How can a small protein grip a surface where hydrophobic side chains lie among charged groups and exposed backbone? Burying the greasy parts releases water, but every polar group covered along with them needs a new partner. That is the problem posed by this site on a transcription elongation factor from Pseudomonas.

The target sequence, which may be one domain of the protein, is: MNTNKEKLEIFQNIKEKLLSMLSAAQESVRFSQSEANFHIGAMQSRYDTFKEEAQYLATAQKIRSFKLEENIRDCEKLIERLSSNTLVFSAVEPGALVVIGDDNQPGVERCFLIVPACAGDKISIGGKQVLCVTPDAPVIKPFIGLVKGDYPDIIECDRPLDSSYIDSIY

The starting design, a 70-residue minibinder, is: GYYDQVMELFRFLEKVGYTEKEIKDKWKKYNNGAEFLDEEDFNLLSPSDQEDYLFDFMDFAAEAVAEKLQ

Predicted complex (target, then binder):
């Protein structure tokens, strides 16, 4: 199954969404910092409280901007790897399409694409319905780093997942 | 939970004049072709991603309401 073209489109769309979110966050930082700087020389009685609130918001948005930039770089790395058209995923990791089966429900499969950010998209890849999840999602976290045929470590998963296994990785 | 809040907004969009199909089609276009999630799939997301989905749907709904009122 060659899904690299479809994956590439998905990660490009995620990158574009992240860039839009970063632009909005950067506008918010500039506004919040301007408000804090303005209030350094402003009204005496509410001066410190309003300044502190504006500085807190500016700091929070700077942290959000760093997280967004990191996610964008992660997407860029995956896009570069996928563009080679030689990439093969053998373990559950960001970029992999993972098919999970369940011994208690034979023939029932759930398909996940592991994305660095912007989880929650349900899309069609290679004729399969695929849910995009981040690595920390409870349904996928116990499988990170595992390979075809593996069951999750019982210590690291909820009880309902103990009969679930990795059917295939693409 | 968070999905109940998404569906509350969904029902509000129906109340302002959108059909279910129109809402799902507009959401799909807004969300780069991704389908609107049912509760089963939504519950597979992390709590953080569930919250992000709700906020994205809130932004979408605000846009859809503004467009309807024009």

All structures and binding effects here are computed, not measured, and may be mistaken. Each mutant is made from the incumbent, the best design so far, and compared with it.

What does L37E do, given that the binder's loop residue L37 rests against target G120, K122 and L131? The mutant is far inferior by the score, and the starting design stays. No reliable bound arrangement emerges. A likely reason is that a carboxylate is costly to strip of water and cannot replace leucine's hydrophobic packing, even with a lysine nearby.

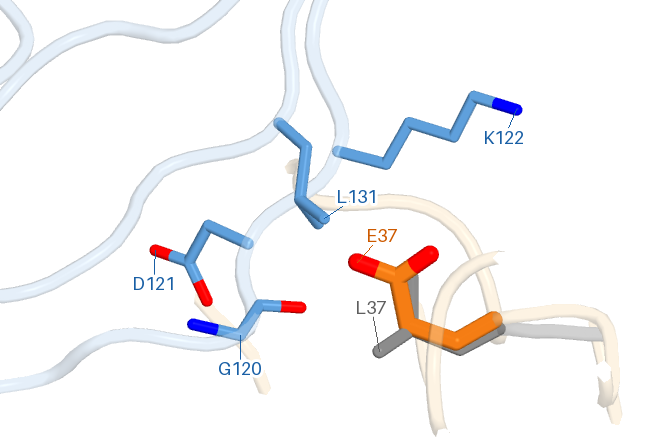
L37E is laid onto the earlier design's pose, with the old side chain gray, the new one orange, and target G120, D121, K122 and L131 blue. Throughout, dashed lines are the polar contacts of just the one model drawn; the text counts only contacts that most of the models share.

How does S46T/D56Q fare, when binder S46 only grazes target T134, D136, A137 and P138 from a loop, and binder D56 in helix 4 forms a salt bridge with target K17? The calculation strongly favors the pair, and this mutant becomes the incumbent. T46 packs against target D136 and A137, while Q56 scarcely reaches K17 and binder L45 loses contact with target L131. Threonine's extra methyl group may improve the fit, but neither substitution is tested alone, so the credit cannot be assigned.

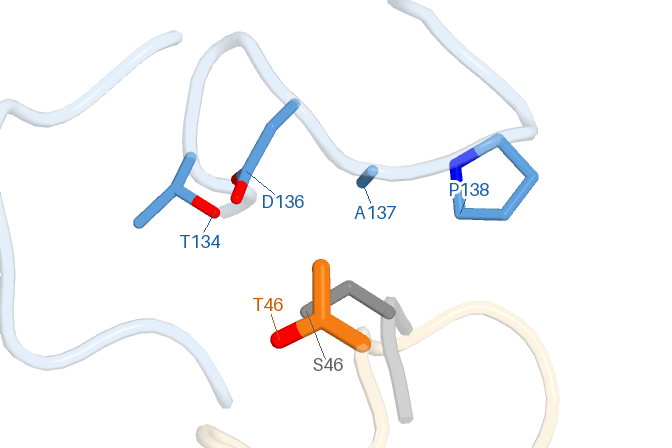
S46T is shown with target T134, D136, A137 and P138.

What follows from L54F, at a position in binder helix 4 with no lasting target contact? The predicted effect is about neutral, and the incumbent is kept. Phenylalanine makes no steady contact either, so its larger hydrophobic surface presumably adds nothing to the interface.

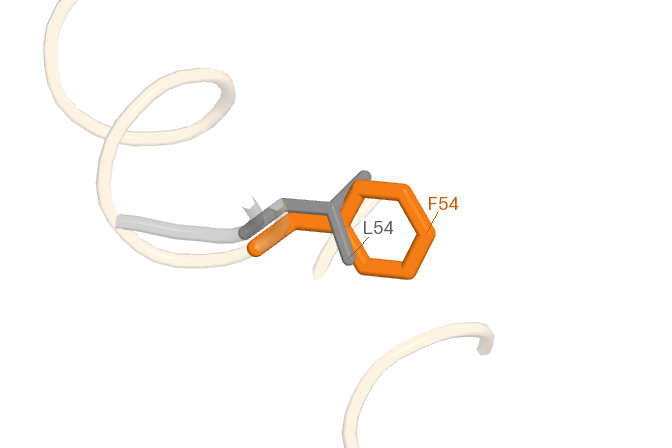
L54F is shown with no target residue close enough to draw.

Binder E35, in a loop, makes a backbone-to-backbone hydrogen bond with target K122, so what happens with E35D? The substitution is computed to be unfavorable and is dropped. The backbone bond survives, but elsewhere binder D49 loses its hydrogen bond to target T134. Because the charge is unchanged, the shorter side chain may be altering how the loop, and with it the binder, settles.

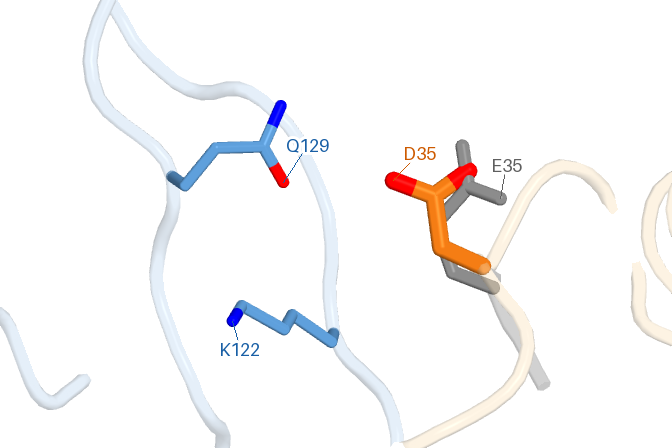
E35D is shown with target K122 and Q129.

What comes of L45A/T46I, in the binder loop where L45 lies against target G120 and T46 against target D136 and A137? The calculation strongly disfavors this mutant, so the incumbent stands. The binder can no longer be placed with confidence. Alanine removes much of a hydrophobic side chain, and isoleucine trades a hydroxyl for nonpolar bulk; either or both could be responsible.

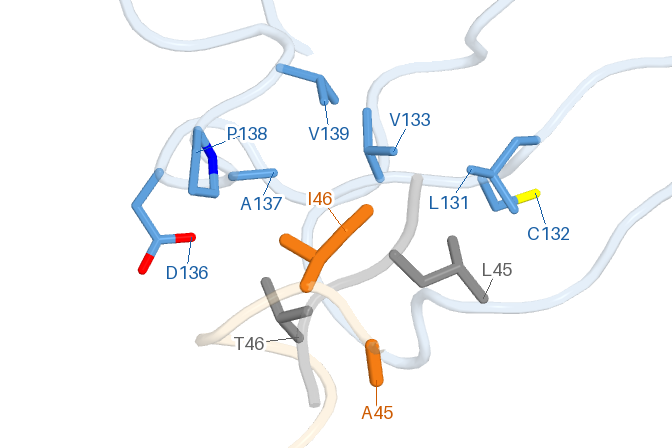
L45A/T46I is shown with target residues including L131, D136, A137 and V139.

How does E35N compare, putting a neutral amide on the binder residue whose backbone pairs with target K122? It is inferior by the score and is not retained. N35 keeps the backbone bond and adds a hydrogen bond to target Q129, while binder L44 loses its packing against target R110. An extra hydrogen bond evidently need not bring a net gain. Aspartate and asparagine are both shorter than glutamate, which suggests that length matters here.

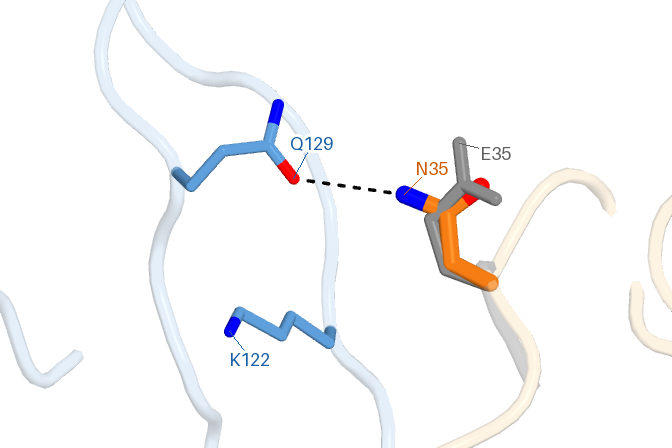
E35N is shown with target K122 and Q129.

What is the effect of Y53A, where the tyrosine in binder helix 4 leans on target G120? The predicted effect is negative, and tyrosine stays. Alanine has no steady contact with the target. Glycine leaves its backbone open to a broad side chain such as an aromatic ring, and a methyl group probably cannot reach far enough to cover it.

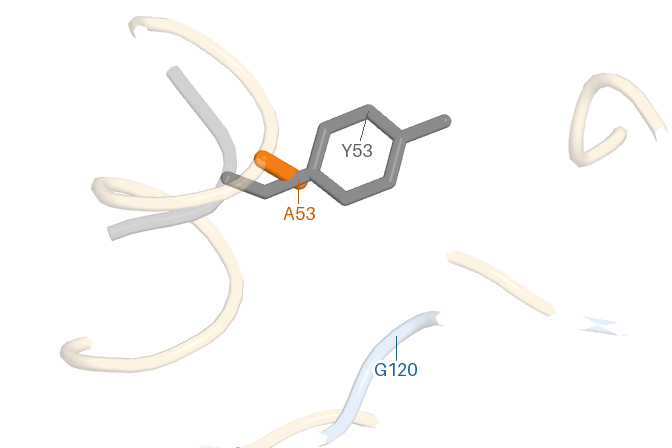
Y53A is shown with target G120.

Does N43D matter, adding a negative charge to a residue of binder helix 3 that has no persistent target contact? The mutant is roughly level with the incumbent by the score and is not adopted. Aspartate also makes no lasting contact, so the new charge probably remains in water.

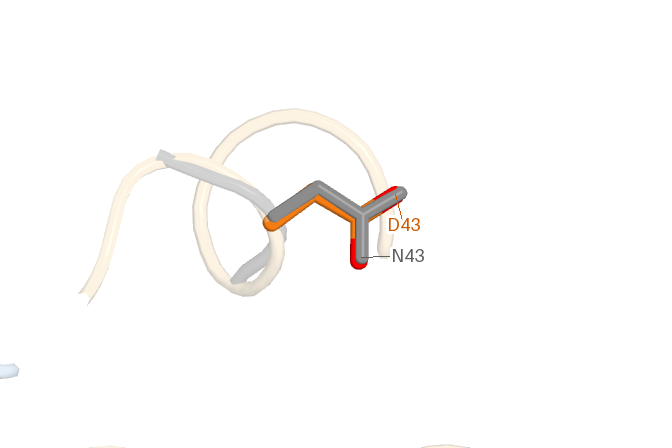
N43D is shown with no target residue near enough to draw.

What about L37Q, which offers an uncharged polar side chain where the binder's leucine meets target G120, K122 and L131? It is computed to be highly unfavorable, and leucine is retained. The model finds no dependable binding position. Since glutamine shares glutamate's fate, the loss of a well-fitting hydrophobic group is a likelier explanation than charge alone.

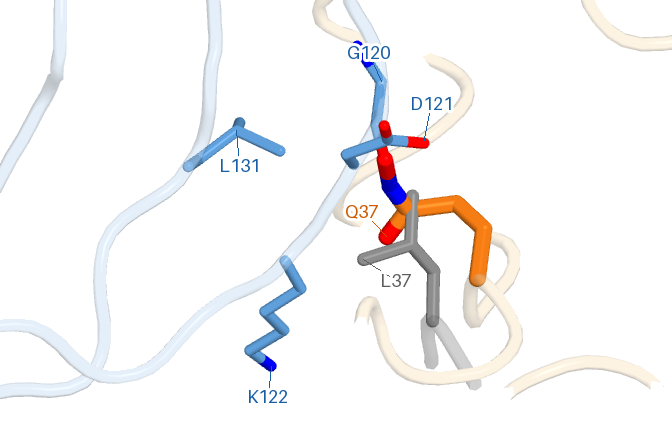
L37Q is shown with target G120, D121, K122 and L131.

How does the binder respond to G33D/L37W, when its loop residue G33 just brushes target K122 and its L37 sits against target G120, K122 and L131? The predicted effect is strongly negative, and neither substitution is kept. No trustworthy complex results. Tryptophan may be too bulky for leucine's space, although aspartate could also disturb the loop, and the two effects are not separated.

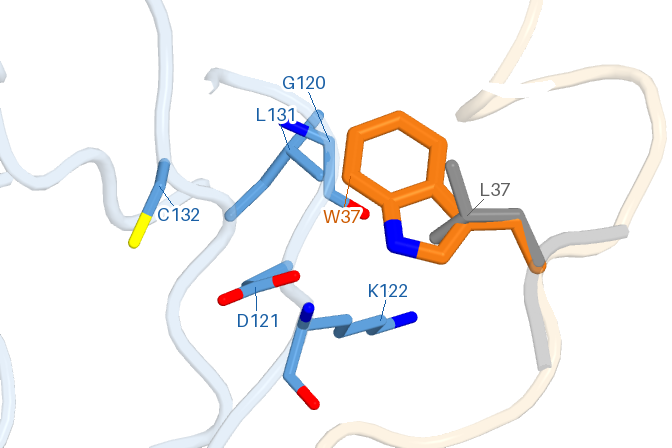
L37W is laid onto the earlier design's pose beside target G120, D121, K122, L131 and C132.

What does D52N bring, removing a charge from binder helix 4 at a position without steady target contact? The mutant is superior by the score and becomes the incumbent, carrying S46T/D56Q with it. N52 has no steady contact either, so the contacts do not explain the gain. One possibility is that a very acidic binder benefits from less repulsion, either within itself or toward acidic target groups.

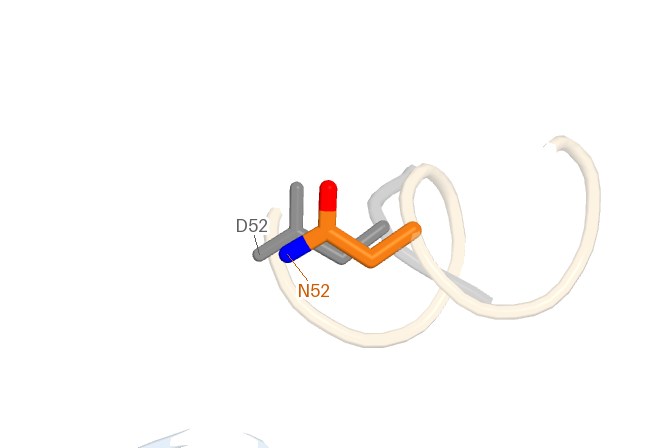
D52N is shown with no target residue within drawing range.

How does L37F fare, placing an aromatic hydrocarbon where the binder's leucine touches target G120, K122 and L131? It is heavily disfavored by the calculation and is discarded. The binder's placement becomes uncertain. Phenylalanine is thoroughly nonpolar, so greasiness alone seems insufficient; taken together, the substitutions here suggest a need for leucine's size and branched shape as well.

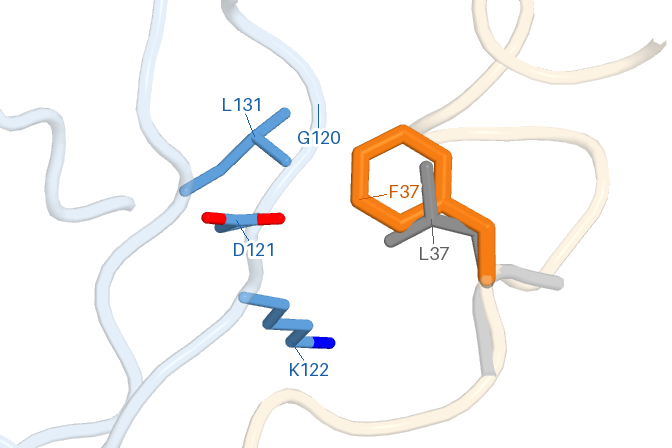
L37F is laid onto the earlier design's pose beside target G120, D121, K122 and L131.

What happens when F12Y adds a hydroxyl to a ring in binder helix 1 that makes no sustained target contact? The calculation finds little difference, and the incumbent remains. Tyrosine likewise stays out of steady contact, and the binder apparently accommodates the hydroxyl without gaining from it.

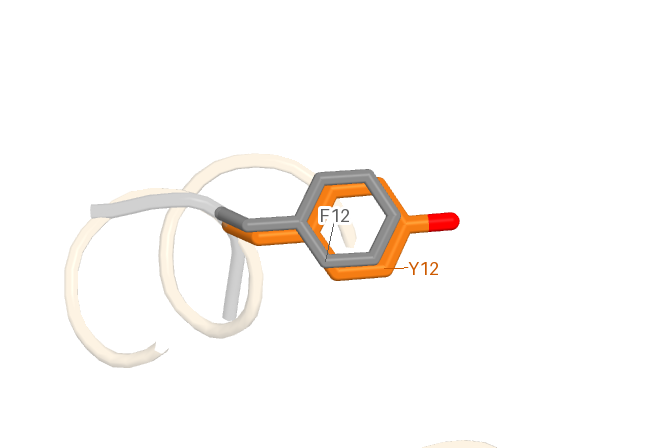
F12Y is shown with no target residue close enough to appear.

What does G33Q do, giving a side chain to the binder glycine that lightly touches target K122? Its predicted effect is essentially neutral, so glycine is kept. Q33 only skims target K122 and I123. The loop thus seems not to require glycine here, and such glancing contact probably contributes little.

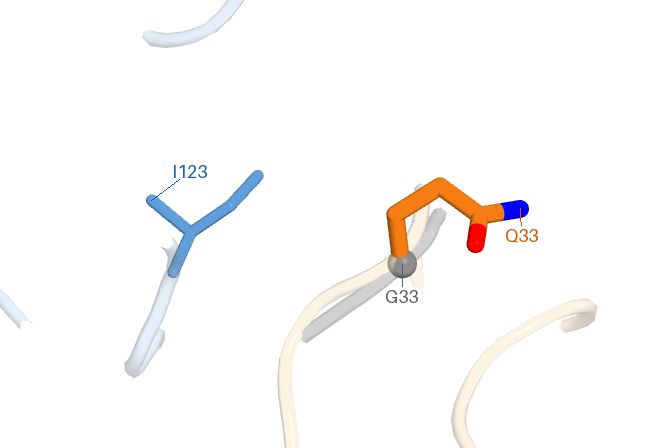
G33Q is shown with target I123.

Binder N32 packs against target N13 from a loop, so how does N32H compare? The substitution is computed to be favorable and is carried forward in a new incumbent. H32 still lies against N13, and binder Q56 gains a hydrogen bond to K17 in the same helical region of the target. The flat imidazole ring may seat this edge of the binder in a way that brings the glutamine within reach.

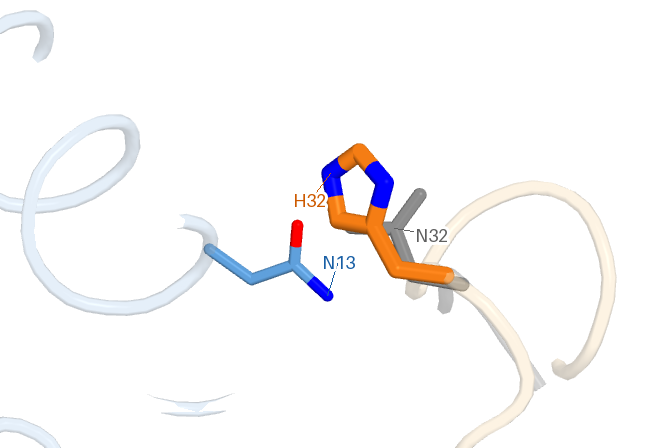
N32H is shown with target N13.

What results from A34Y/Q56W, when binder loop residue A34 rests on target D121 and binder Q56 both packs against and hydrogen-bonds to target K17? The mutant is far inferior by the score and is set aside. Y34 contacts target I10, D121 and I123 and hydrogen-bonds to target N13, while W56 lies against target K17, S20 and M21. However, the hydrogen bond from position 56 is gone, as is the backbone bond between binder E35 and target K122. The large rings may gain their contacts by displacing better-matched ones, though neither can be blamed individually.

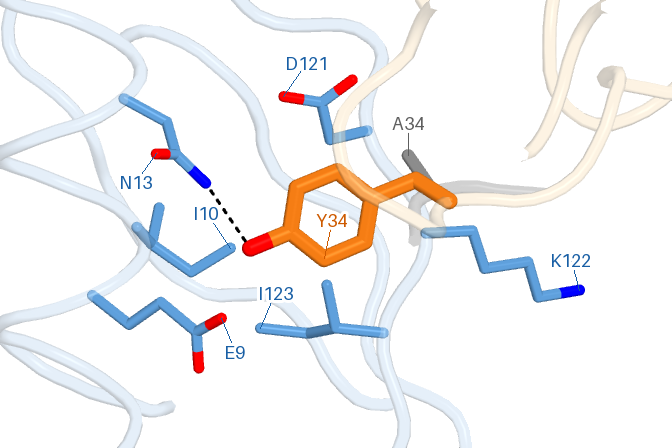
A34Y is shown with target E9, I10, N13, D121, K122 and I123.

How does N31K/T46L turn out, given that N31 in binder helix 2 hydrogen-bonds to target K17 and D121, and binder T46 touches target D136 and A137? The predicted effect is large and negative, leaving the incumbent in place. K31 forms a salt bridge with D121 but puts its positive charge near K17, and L46 extends its packing to target P138. Elsewhere, binder H32, L37 and L45 lose contact with target N13, G120 and A119, respectively. Charge repulsion, added bulk or both may shift the binder.

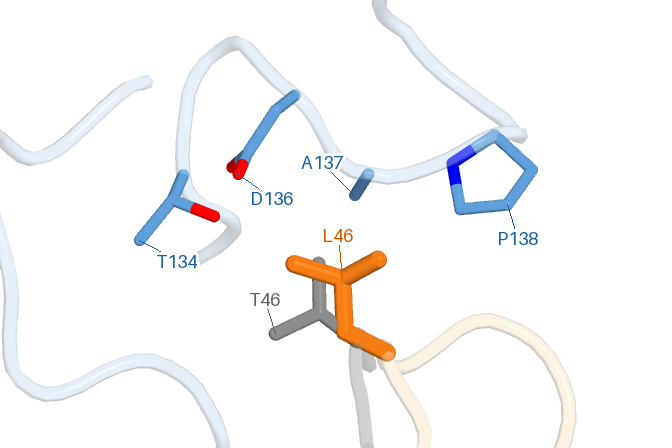
T46L is shown with target T134, D136, A137 and P138.

What does T46Y do by itself, replacing the binder threonine that sits against target D136 and A137? The calculation strongly disfavors it, and threonine stays. Tyrosine keeps the contact with D136 but loses A137. Its ring is probably too large to nestle against this target loop, a reading consistent with the isoleucine and leucine mutants, although each of those carries a second substitution.

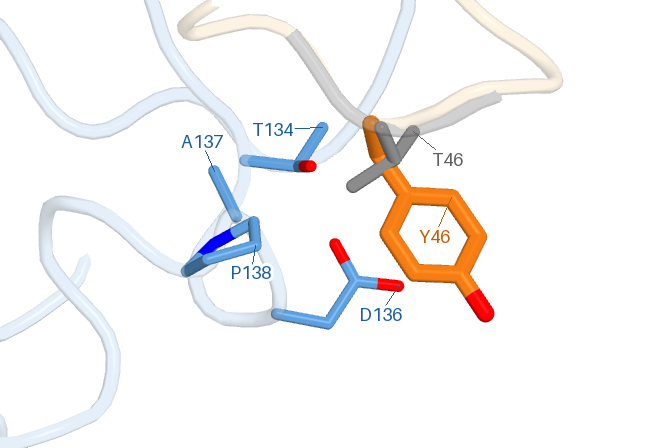
T46Y is shown with target T134, D136, A137 and P138.

What is the outcome of A34K/L45S, where binder A34 contacts target D121 and binder L45 now covers target A119 and G120? The pair is computed to be very unfavorable and is not kept. No convincing bound position is found, so there is no evidence of a salt bridge from the lysine. Serine may give up useful hydrophobic cover and lysine may crowd the loop, but their separate contributions are unknown.

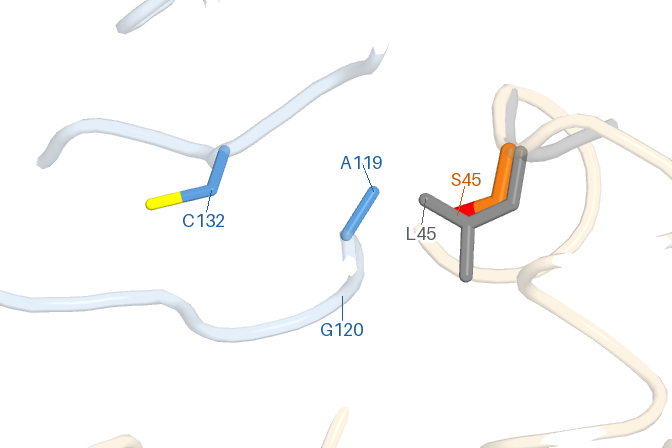
L45S is laid onto the earlier design's pose beside target A119, G120 and C132.

The best design overall is therefore N32H/S46T/D52N/D56Q, which is far superior to the start by the score and has a confidently predicted interface. Its sequence is: GYYDQVMELFRFLEKVGYTEKEIKDKWKKYNHGAEFLDEEDFNLLTPSDQENYLFQFMDFAAEAVAEKLQ

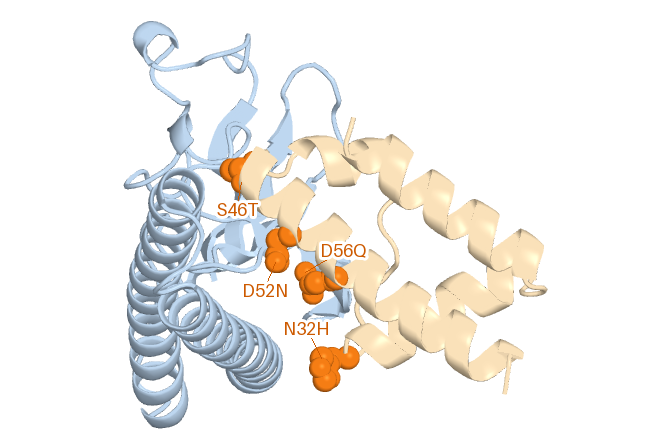
The whole final complex is shown with the target pale blue, the binder pale orange and the side chains that differ from the start as orange spheres.

The predictions favor a binder with a closely fitted hydrophobic center. The clearest preference is for leucine at binder position 37, against target G120, K122 and L131, where charged, polar and aromatic replacements are all strongly disfavored. Binder L44 packs against target R110, F112, L131 and V139, while binder L45 covers target A119 and G120, and binder Y53 adds its bulk over G120. Tyrosine is preferred to alanine there; the case for L45 rests on double mutants, and L44 is untested.

Around this center, the favored binder keeps glutamate at 35, with its backbone bonded to target K122, and compact residues at 34 and 46: alanine against target D121, and threonine against target D136 and A137. Its H32 meets target N13, its neutral amides N31 and Q56 hydrogen-bond to target K17, and N31 also reaches D121. Binder D41 forms a salt bridge with target K122 and binder D49 a hydrogen bond with target T134, though neither is varied. Away from direct contact, asparagine is preferred to aspartate at binder position 52.

The calculations argue against trimming the binder's central packing residues, shortening E35 or putting a large ring at 46. They also caution against pursuing new contacts at the expense of the existing fit, since an added hydrogen bond, salt bridge or aromatic surface can accompany weaker predicted binding.